# Mutating a minibinder against an Actinoplanes IPT/TIG domain protein

The target is an IPT/TIG domain-containing protein from Actinoplanes missouriensis.

Target sequence: MRFAPGGSGDSTLAAYDAFSVTSCDDVTATAEGLDEPGRTLYASAGAACSAAFRDRPDLWAQAEDGLRRLESADPADFECFDDDARAMLAALVRIHHQSPGTRIVTAPEDSTAPTTCPRITAVEPDHGSLAGGETVVVTGVNLQEAESVDFGVTSVAAVPGPGGTTATVVTPAGDDPGWIDVSVSGYSWASIGAYEYREPSVTAAGSGSPVPEGG

Starting binder: GLDIAIELTEEEAKEAIKAAKEAGETIKVYKAMRDGEPVYLLPIFGDDLGYLAEYDESFEDVTEELEN

The predicted pose of the binder on its target:
């Protein structure tokens, strides 16, 4: 289980995941155990989900009311995936307002990664020494606020580049050779097998011969 | 996140295309199959309808066909 941000984020990720795949009853059930503002967000999302996808048009009023109440919530109380959920809720309510009674459909999620969250998609170069200490560039989305990157379980500081699509890190030492996952620290959506730790080369190739004479 | 579209009948799709043309706006309508029947999808949020409707992957842009 990956670490989730503290506060309401510990419980809200499950509600977000349910909403992102239209498991509407699970959104509603999970929302009941949340603190505010997460409870209002995901109770409203569950209502909109049921109204749009589960033939419960009686629940549109609840969804709209909850969305309106969220206007006074402190933005600092929302994780990035909560912002994605709020955008989805807002889109559903807007469609209902503009085109009531129209059937709404949705596409499958590719990965469950919210578009509003920091995410690494690649590391360049994608390999290096077990000793660490090498500069690499991670590529991704929403990286402008990334403060650290996890190489497996080890966190290193990140220096975000312009535009939110890159960050520079100095690699940590690794434990064993092999491919590891790389993620923005604090976020569950890792780039699986994005970086390979290799044994340092111990053989100098100065002459190009397999058996050079030292000395 | 979610890509969101609304499902239209063929006649509703033709009306939506006509209304968009009269308003000077560009829209696209996609034909898909749902339970063996054709449906017409108008994107509202998101632009790539190739990923909509998890049980029907055959999306065909029929905007020009429906303009006639």
């Amino acid at each position: 289980m990956r670490f989730a941000p503290g506060g309401s984020g510990d419980s809200t990720l499950a509600a977000y995941d349910a909403f992102s795949v239209t498991s509407c009853d699970d959104v509603t059930a999970t929302a009941e155990g949340l603190d505010e503002p997460g409870r209002t967000l995901y109770a409203s999302a569950g209502a909109a989900c049921s109204a749009a996808f589960r033939d419960r048009p009686d629940l549109w009023a609840q969804a709209e009311d909850g969305l309106r109440r969220l206007e006074s919530a402190d933005p600092a109380d929302f994780e990035c995936f909560d912002d994605d959920a709020r955008a989805m809720l807002a889109a559903l309510v807007r469609i209902h307002h503009q085109s009531p009674g129209t059937r709404i459909v949705t596409a499958p999620e590719d990965s469950t990664a919210p578009t509003t969250c920091p995410r690494i998609t690649a590391v360049e170069p994608d390999h290096g020494s077990l000793a660490g200490g090498e500069t690499v560039v991670v590529t991704g989305v929403n990286l402008q606020e990334a403060e650290s990157v996890d190489f497996g379980v080890t966190s290193v500081a990140a220096v975000p580049g312009p535009g939110g699509t890159t960050a520079t890190v100095v690699t940590p030492a690794g434990d064993d050779p092999g491919w590891i996952d790389v993620s923005v620290s604090g976020y569950s959506w890792a780039s699986i097998g994005a970086y390979e730790y290799r044994e340092p080369s111990v053989t100098a190739a100065g002459s190009g011969s397999p058996v050079p004479e030292g000395g | 996140g979610l890509d969101i579209a609304i499902e239209l009948t063929e006649e509703e799709a033709k009306e939506a295309i006509k209304a968009a043309k009269e308003a000077g706006e560009t829209i696209k309508v996609y034909k898909a199959m749902r339970d063996g029947e054709p449906v017409y999808l108008l994107p509202i949020f998101g632009d790539d309808l190739g990923y909509l409707a998890e049980y029907d992957e055959s999306f065909e842009d029929v905007t020009e066909e429906l303009e006639n």

All structures and binding changes described here are computed predictions, not measurements.

## 1. Leu2 and Asp3

With arginine in place of the binder's Leu2 and threonine in place of Asp3, predicted binding falls. In the starting design, our working design for now, both sit in the first strand. Leu2 rests against the target's Ser20, Met88 and Thr106, while the Asp3 backbone hydrogen-bonds to target Thr106 and Ala107. The variant cannot be placed reliably, so its contacts offer no explanation.

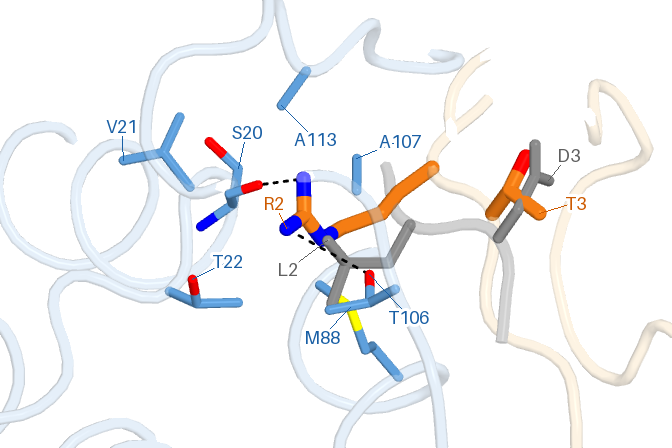
Arginine and threonine in place of Leu2 and Asp3 near target Ser20, Met88, Thr106 and Ala107, with old side chains gray, new ones orange and target residues blue. Dashes in these pictures mark polar contacts in a single prediction; only those that persist from model to model count as bonds in the text.

## 2. Glu7

Between the working design and a variant with tryptophan in place of Glu7, the prediction favors the working design. Glu7, further along the same strand, forms both a backbone hydrogen bond and a salt bridge with the target's Arg103. Tryptophan keeps the backbone bond and lies against Arg103 and Val105, but the extra packing apparently cannot replace the charge pair.

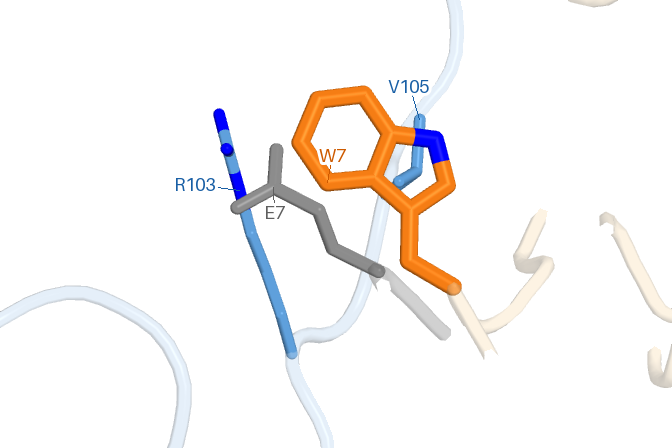
Tryptophan in place of Glu7, beside target Arg103 and Val105.

## 3. Glu7

The mutation is asparagine in place of Glu7, and the modelled hold on the target loosens. Shorter and uncharged, asparagine retains only the backbone bond to target Arg103. The binder's Gly1 gains a backbone bond to target Thr112, seemingly too little to compensate.

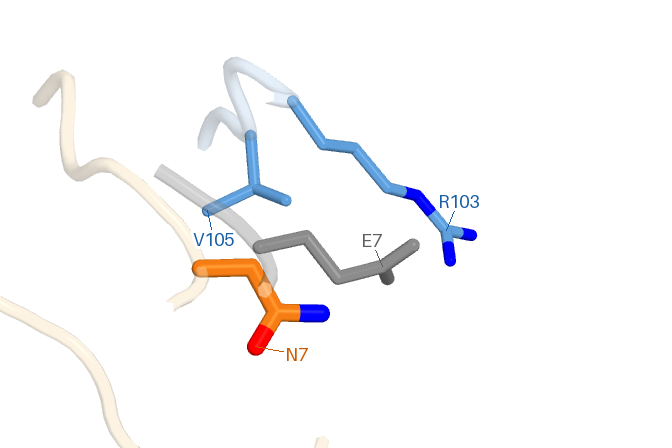
Asparagine in place of Glu7, beside target Arg103 and Val105.

## 4. Glu7 and Leu41

In this binder, glutamine in place of Glu7 with phenylalanine in place of Leu41 reduces predicted binding. Glutamine still lies along target Arg103 but forms no salt bridge. Phe41, in the third strand, settles against target Val105, which leucine only grazed, while the binder's Leu52 leaves target Ala107. The missing charge is a plausible cause, though the mutations cannot be separated.

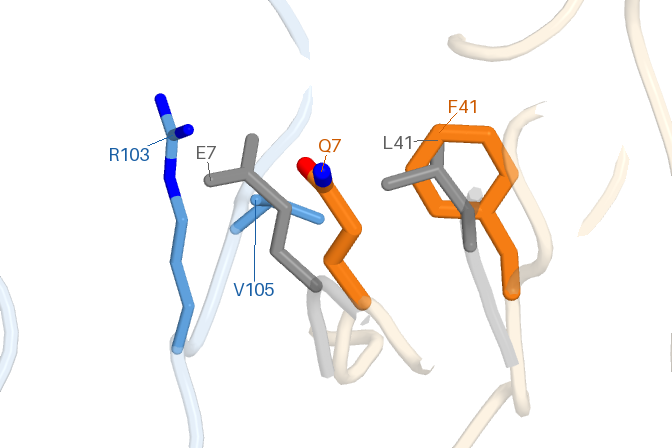
Glutamine and phenylalanine in place of Glu7 and Leu41, with target Arg103 and Val105.

## 5. Ile6

The variant with histidine in place of Ile6 is computed to be a weaker binder. Ile6 nestles among the target's Ile95, Thr102 and Ile104. A flat, polar ring may fit poorly there, but the modelled complex is too uncertain to tell.

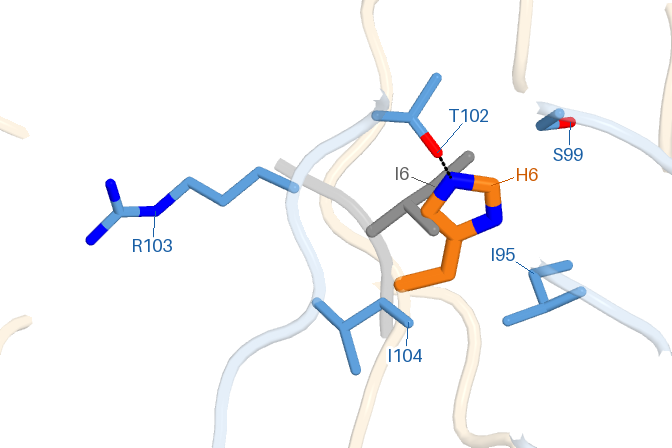
Histidine in place of Ile6, near target Ile95, Ser99, Thr102 and Ile104.

## 6. Leu2 and Leu52

Asparagine in place of Leu2 with phenylalanine in place of Leu52 has little effect on predicted binding. Asn2 stays against target Ser20 and Met88, loses Thr106, and hydrogen-bonds to the backbone of Phe19 and Ser20. Phe52, in the binder's second helix, extends leucine's contact with target Ala107 to Val105 and Thr106. The mutations may each be neutral or may cancel, and neither is kept.

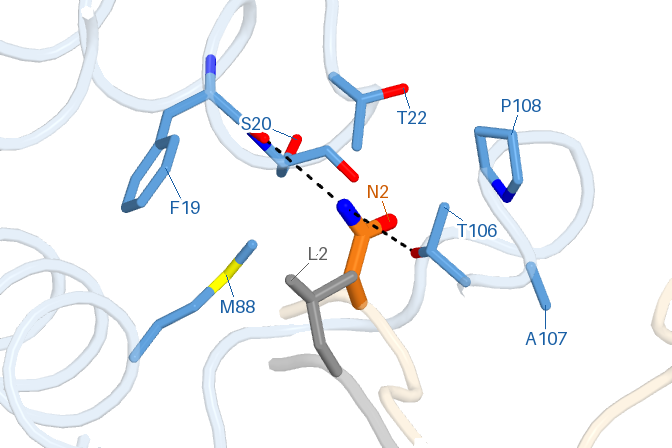
Asparagine in place of Leu2, near target Phe19, Ser20, Met88 and Thr106.

## 7. Ile6 and Leu52

With glutamine in place of Ile6 and glutamate in place of Leu52, predicted binding rises. Gln6 gives up target Ile104 but stays against Ile95 and Thr102, and its amide hydrogen-bonds to Ser99 and Thr102. That seems to suit a site where hydroxyls border a hydrophobic patch. Glu52 loses leucine's contact with target Ala107 and finds no stable partner, while the binder's Gly1 gains backbone bonds to target Ser20 and Glu109. Neither mutation can be credited alone, and both enter the working design.

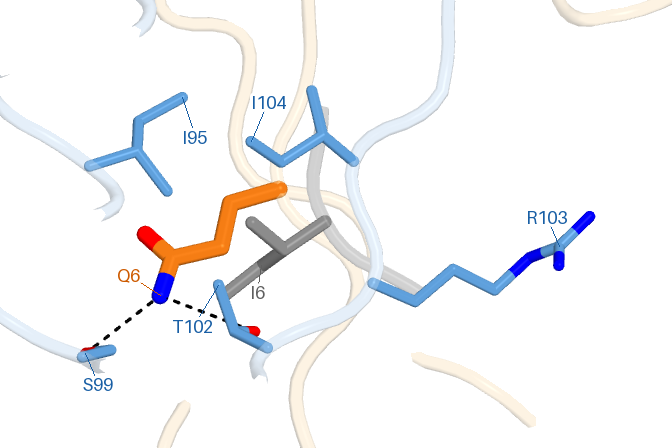
Glutamine in place of Ile6, near target Ile95, Ser99, Thr102 and Ile104.

## 8. Leu2

Of the new working design and its variant with arginine in place of Leu2, the working design is the better predicted binder. Leucine now touches target Ser20, Thr22 and Met88. Arginine keeps Met88 but turns toward Thr106 and hydrogen-bonds to the backbone of Ala107 and Pro108. The long side chain may unsettle the strand, since binder Gly1 loses its bonds to target Ser20 and Glu109, and binder Gln6 its bond to Ser99.

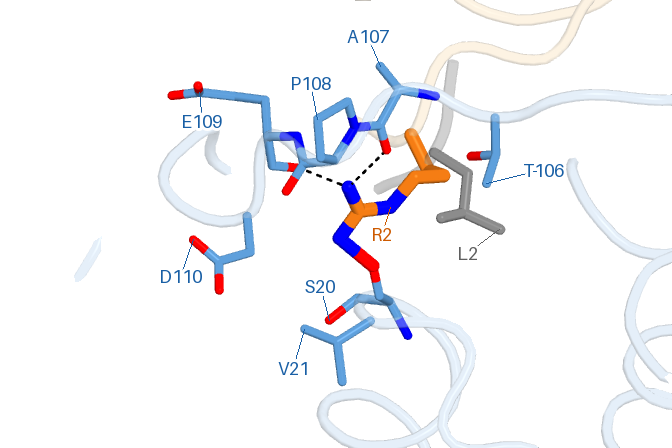
Arginine in place of Leu2, near target Ser20, Thr106, Ala107 and Pro108.

## 9. Gly1 and Asp48

Here histidine goes in place of Gly1 and tyrosine in place of Asp48, and the predicted hold becomes much looser. The N-terminal glycine bonds through its backbone to target Tyr16, Ser20 and Glu109. Of these, histidine keeps only Tyr16, reaching instead to Ala113 and Thr115. Loop residue Asp48 only brushed target Asp110, whereas tyrosine covers Val105, Thr106 and Ala107. Binder Gln6 also loses its bond to target Ser99. Either ring could be disturbing the fit.

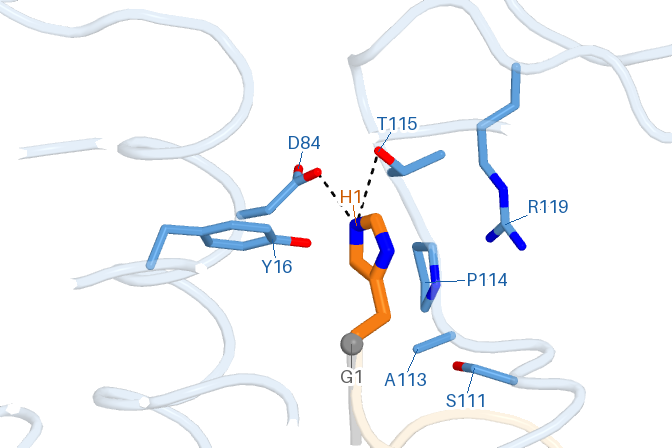
Histidine in place of Gly1, near target Tyr16, Ala113 and Thr115.

## 10. Ile4

In this binder, leucine in place of Ile4 sharply reduces computed binding. Ile4 points from the first strand toward Met88 and Leu92 on a target helix. Leucine keeps Leu92 but trades Met88 for Ile104, and the binder's Gly1 and Ile44 lose target Glu109 and Ala91, respectively. Shape probably matters here, and isoleucine's β-branching also suits a strand.

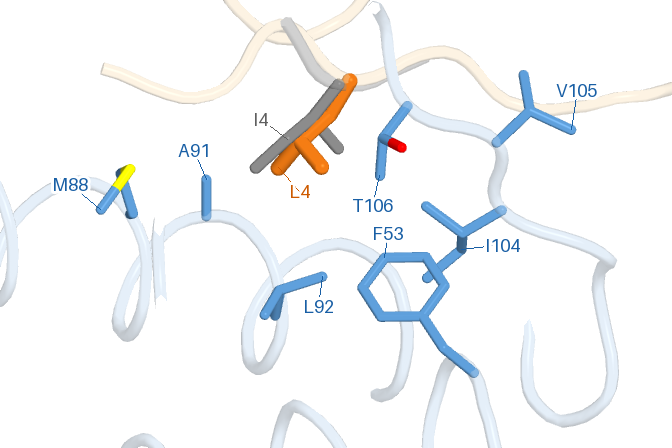
Leucine in place of Ile4, among target Met88, Ala91, Leu92 and Ile104.

## 11. Glu7

As a variant of the working design, valine in place of Glu7 is expected to bind more weakly. Like glutamate, valine touches target Arg103 and Val105 and pairs with the Arg103 backbone, but the salt bridge and a backbone bond to Thr102 are gone. Every replacement so far has removed the charge, which suggests that Arg103 needs an acidic partner.

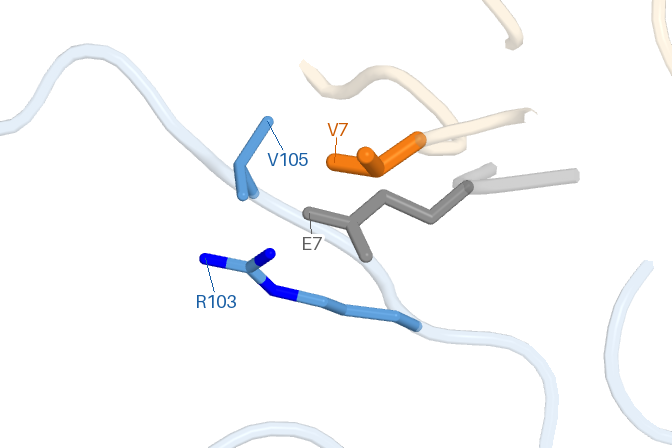
Valine in place of Glu7, beside target Arg103 and Val105.

## 12. Gln6

Histidine in place of Gln6 greatly weakens predicted binding. It still contacts target Ile95 and hydrogen-bonds to Thr102, but misses Ser99. Binder Gly1 and Ile44 again lose target Glu109 and Ala91. Histidine has now fared worse than both isoleucine and glutamine, so its rigid ring is probably a poor shape for this site.

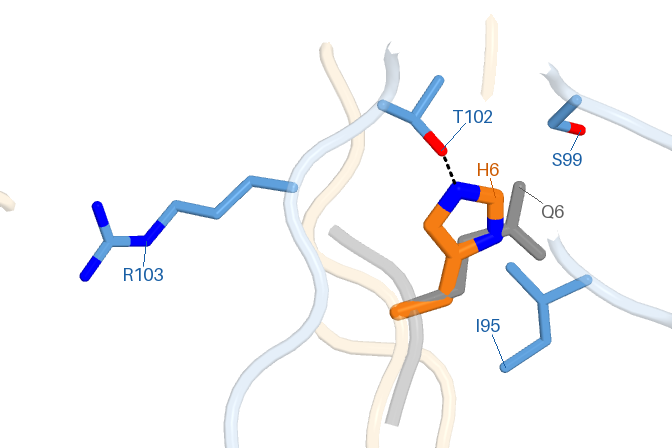
Histidine in place of Gln6, near target Ile95, Ser99 and Thr102.

## 13. Gly1

With asparagine in place of Gly1, modelled binding falls. Asparagine hydrogen-bonds to the target's Tyr16, Asp84 and Pro114 backbone and touches Met88. However, glycine's backbone bonds to Ser20 and Glu109 disappear, and the new interactions apparently do not make up for them.

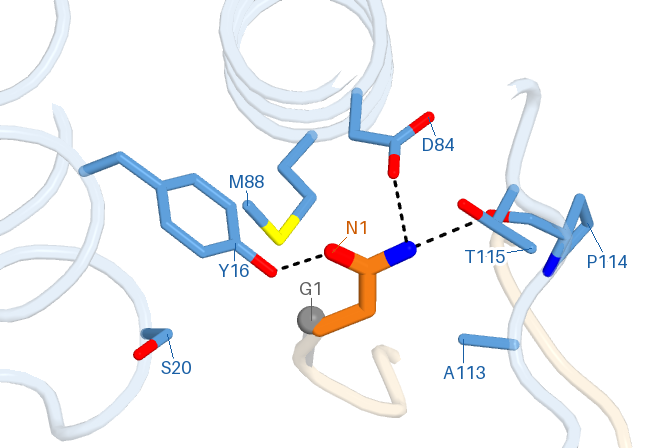
Asparagine in place of Gly1, near target Tyr16, Asp84, Met88 and Pro114.

## 14. Gly1

Compared with a variant carrying arginine in place of Gly1, the working design is by far the better predicted binder. Arginine keeps the backbone bond to target Tyr16, stretches along Ala113, Pro114 and Thr115, and bonds to the backbone of Ser111 and Ala113. Like histidine and asparagine, it forfeits Ser20 and Glu109, suggesting that larger side chains displace the terminus.

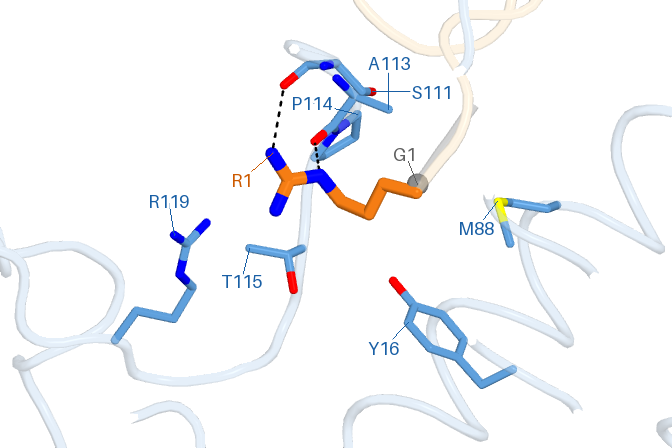
Arginine in place of Gly1, near target Tyr16, Ser111, Ala113, Pro114 and Thr115.

## 15. Arg34

The mutation is leucine in place of Arg34, and the computed hold is far looser. Arg34, in the binder's second strand, sits near the like-charged target Arg103, so removing it might have been expected to help. Instead, leucine makes no lasting target contact, the binder shifts, and its Gly1 loses the bonds to target Ser20 and Glu109. The local contacts do not explain this.

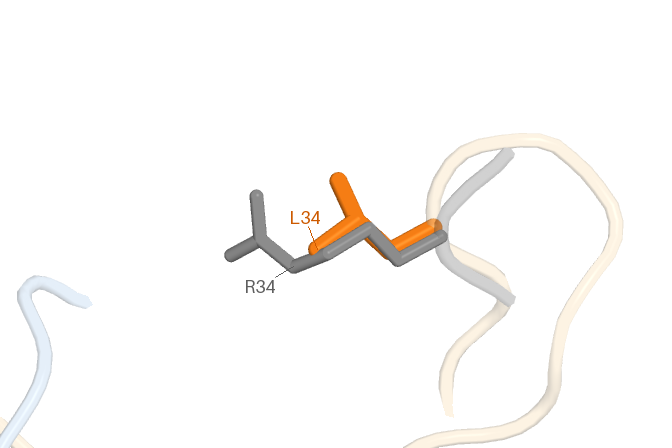
Leucine in place of Arg34, with the old binder laid onto the new pose and no target residue close enough to draw.

## 16. Gly1

In this binder, serine in place of Gly1 boosts predicted binding, and it is carried forward. Serine loses the bond to target Ser20 but keeps the backbone bonds to Tyr16 and Glu109, rests against Glu109, and adds a hydrogen bond to Asp84. Asparagine also reached Asp84, so serine's advantage is probably that it is small enough to do so while still holding Glu109.

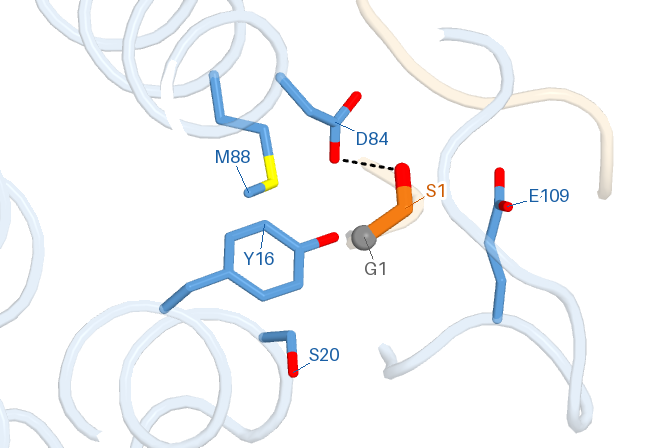
Serine in place of Gly1, near target Tyr16, Ser20, Asp84 and Glu109.

## What this target wants

The best design carries Ser1, Gln6 and Glu52 and is predicted, with a confidently modelled interface, to bind far better than the start.

Final binder: SLDIAQELTEEEAKEAIKAAKEAGETIKVYKAMRDGEPVYLLPIFGDDLGYEAEYDESFEDVTEELEN

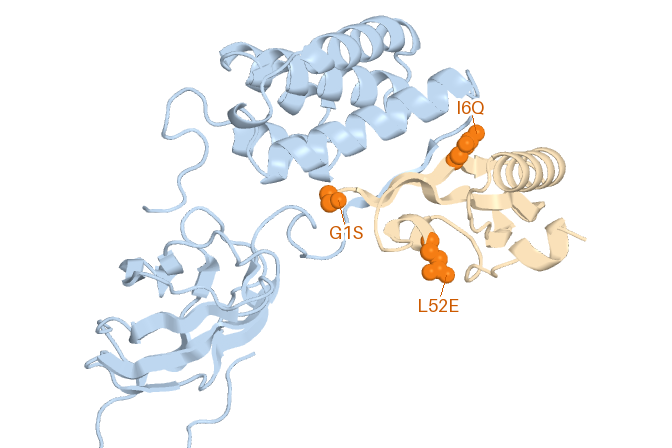
The final complex, with the target pale blue, the binder pale orange and the mutated side chains as orange spheres.

The predictions favor a binder whose first strand pairs with a target strand, with binder Asp3, Ala5 and Glu7 bonding to the backbone of target Ala107, Val105 and Arg103. Beside it, binder Ile44 and Phe45 cover the target helix from Ala87 to Ile95, and Tyr51 meets Val105 and Thr106, though none of these binder residues was varied.

Along the strand, the predictions favor a small hydrogen-bonding serine at position 1, leucine over arginine at 2, and isoleucine over leucine at 4, against target Leu92. Position 6 does best with glutamine reaching target Ser99 and Thr102, although it arrived together with Glu52. Position 7 favors glutamate opposite target Arg103.

They disfavor bulk at the N-terminus, histidine at 6, loss of the charge at 7, and leucine in place of Arg34. New side-chain contacts generally bring no predicted gain when they cost the strand its existing hydrogen bonds or salt bridge.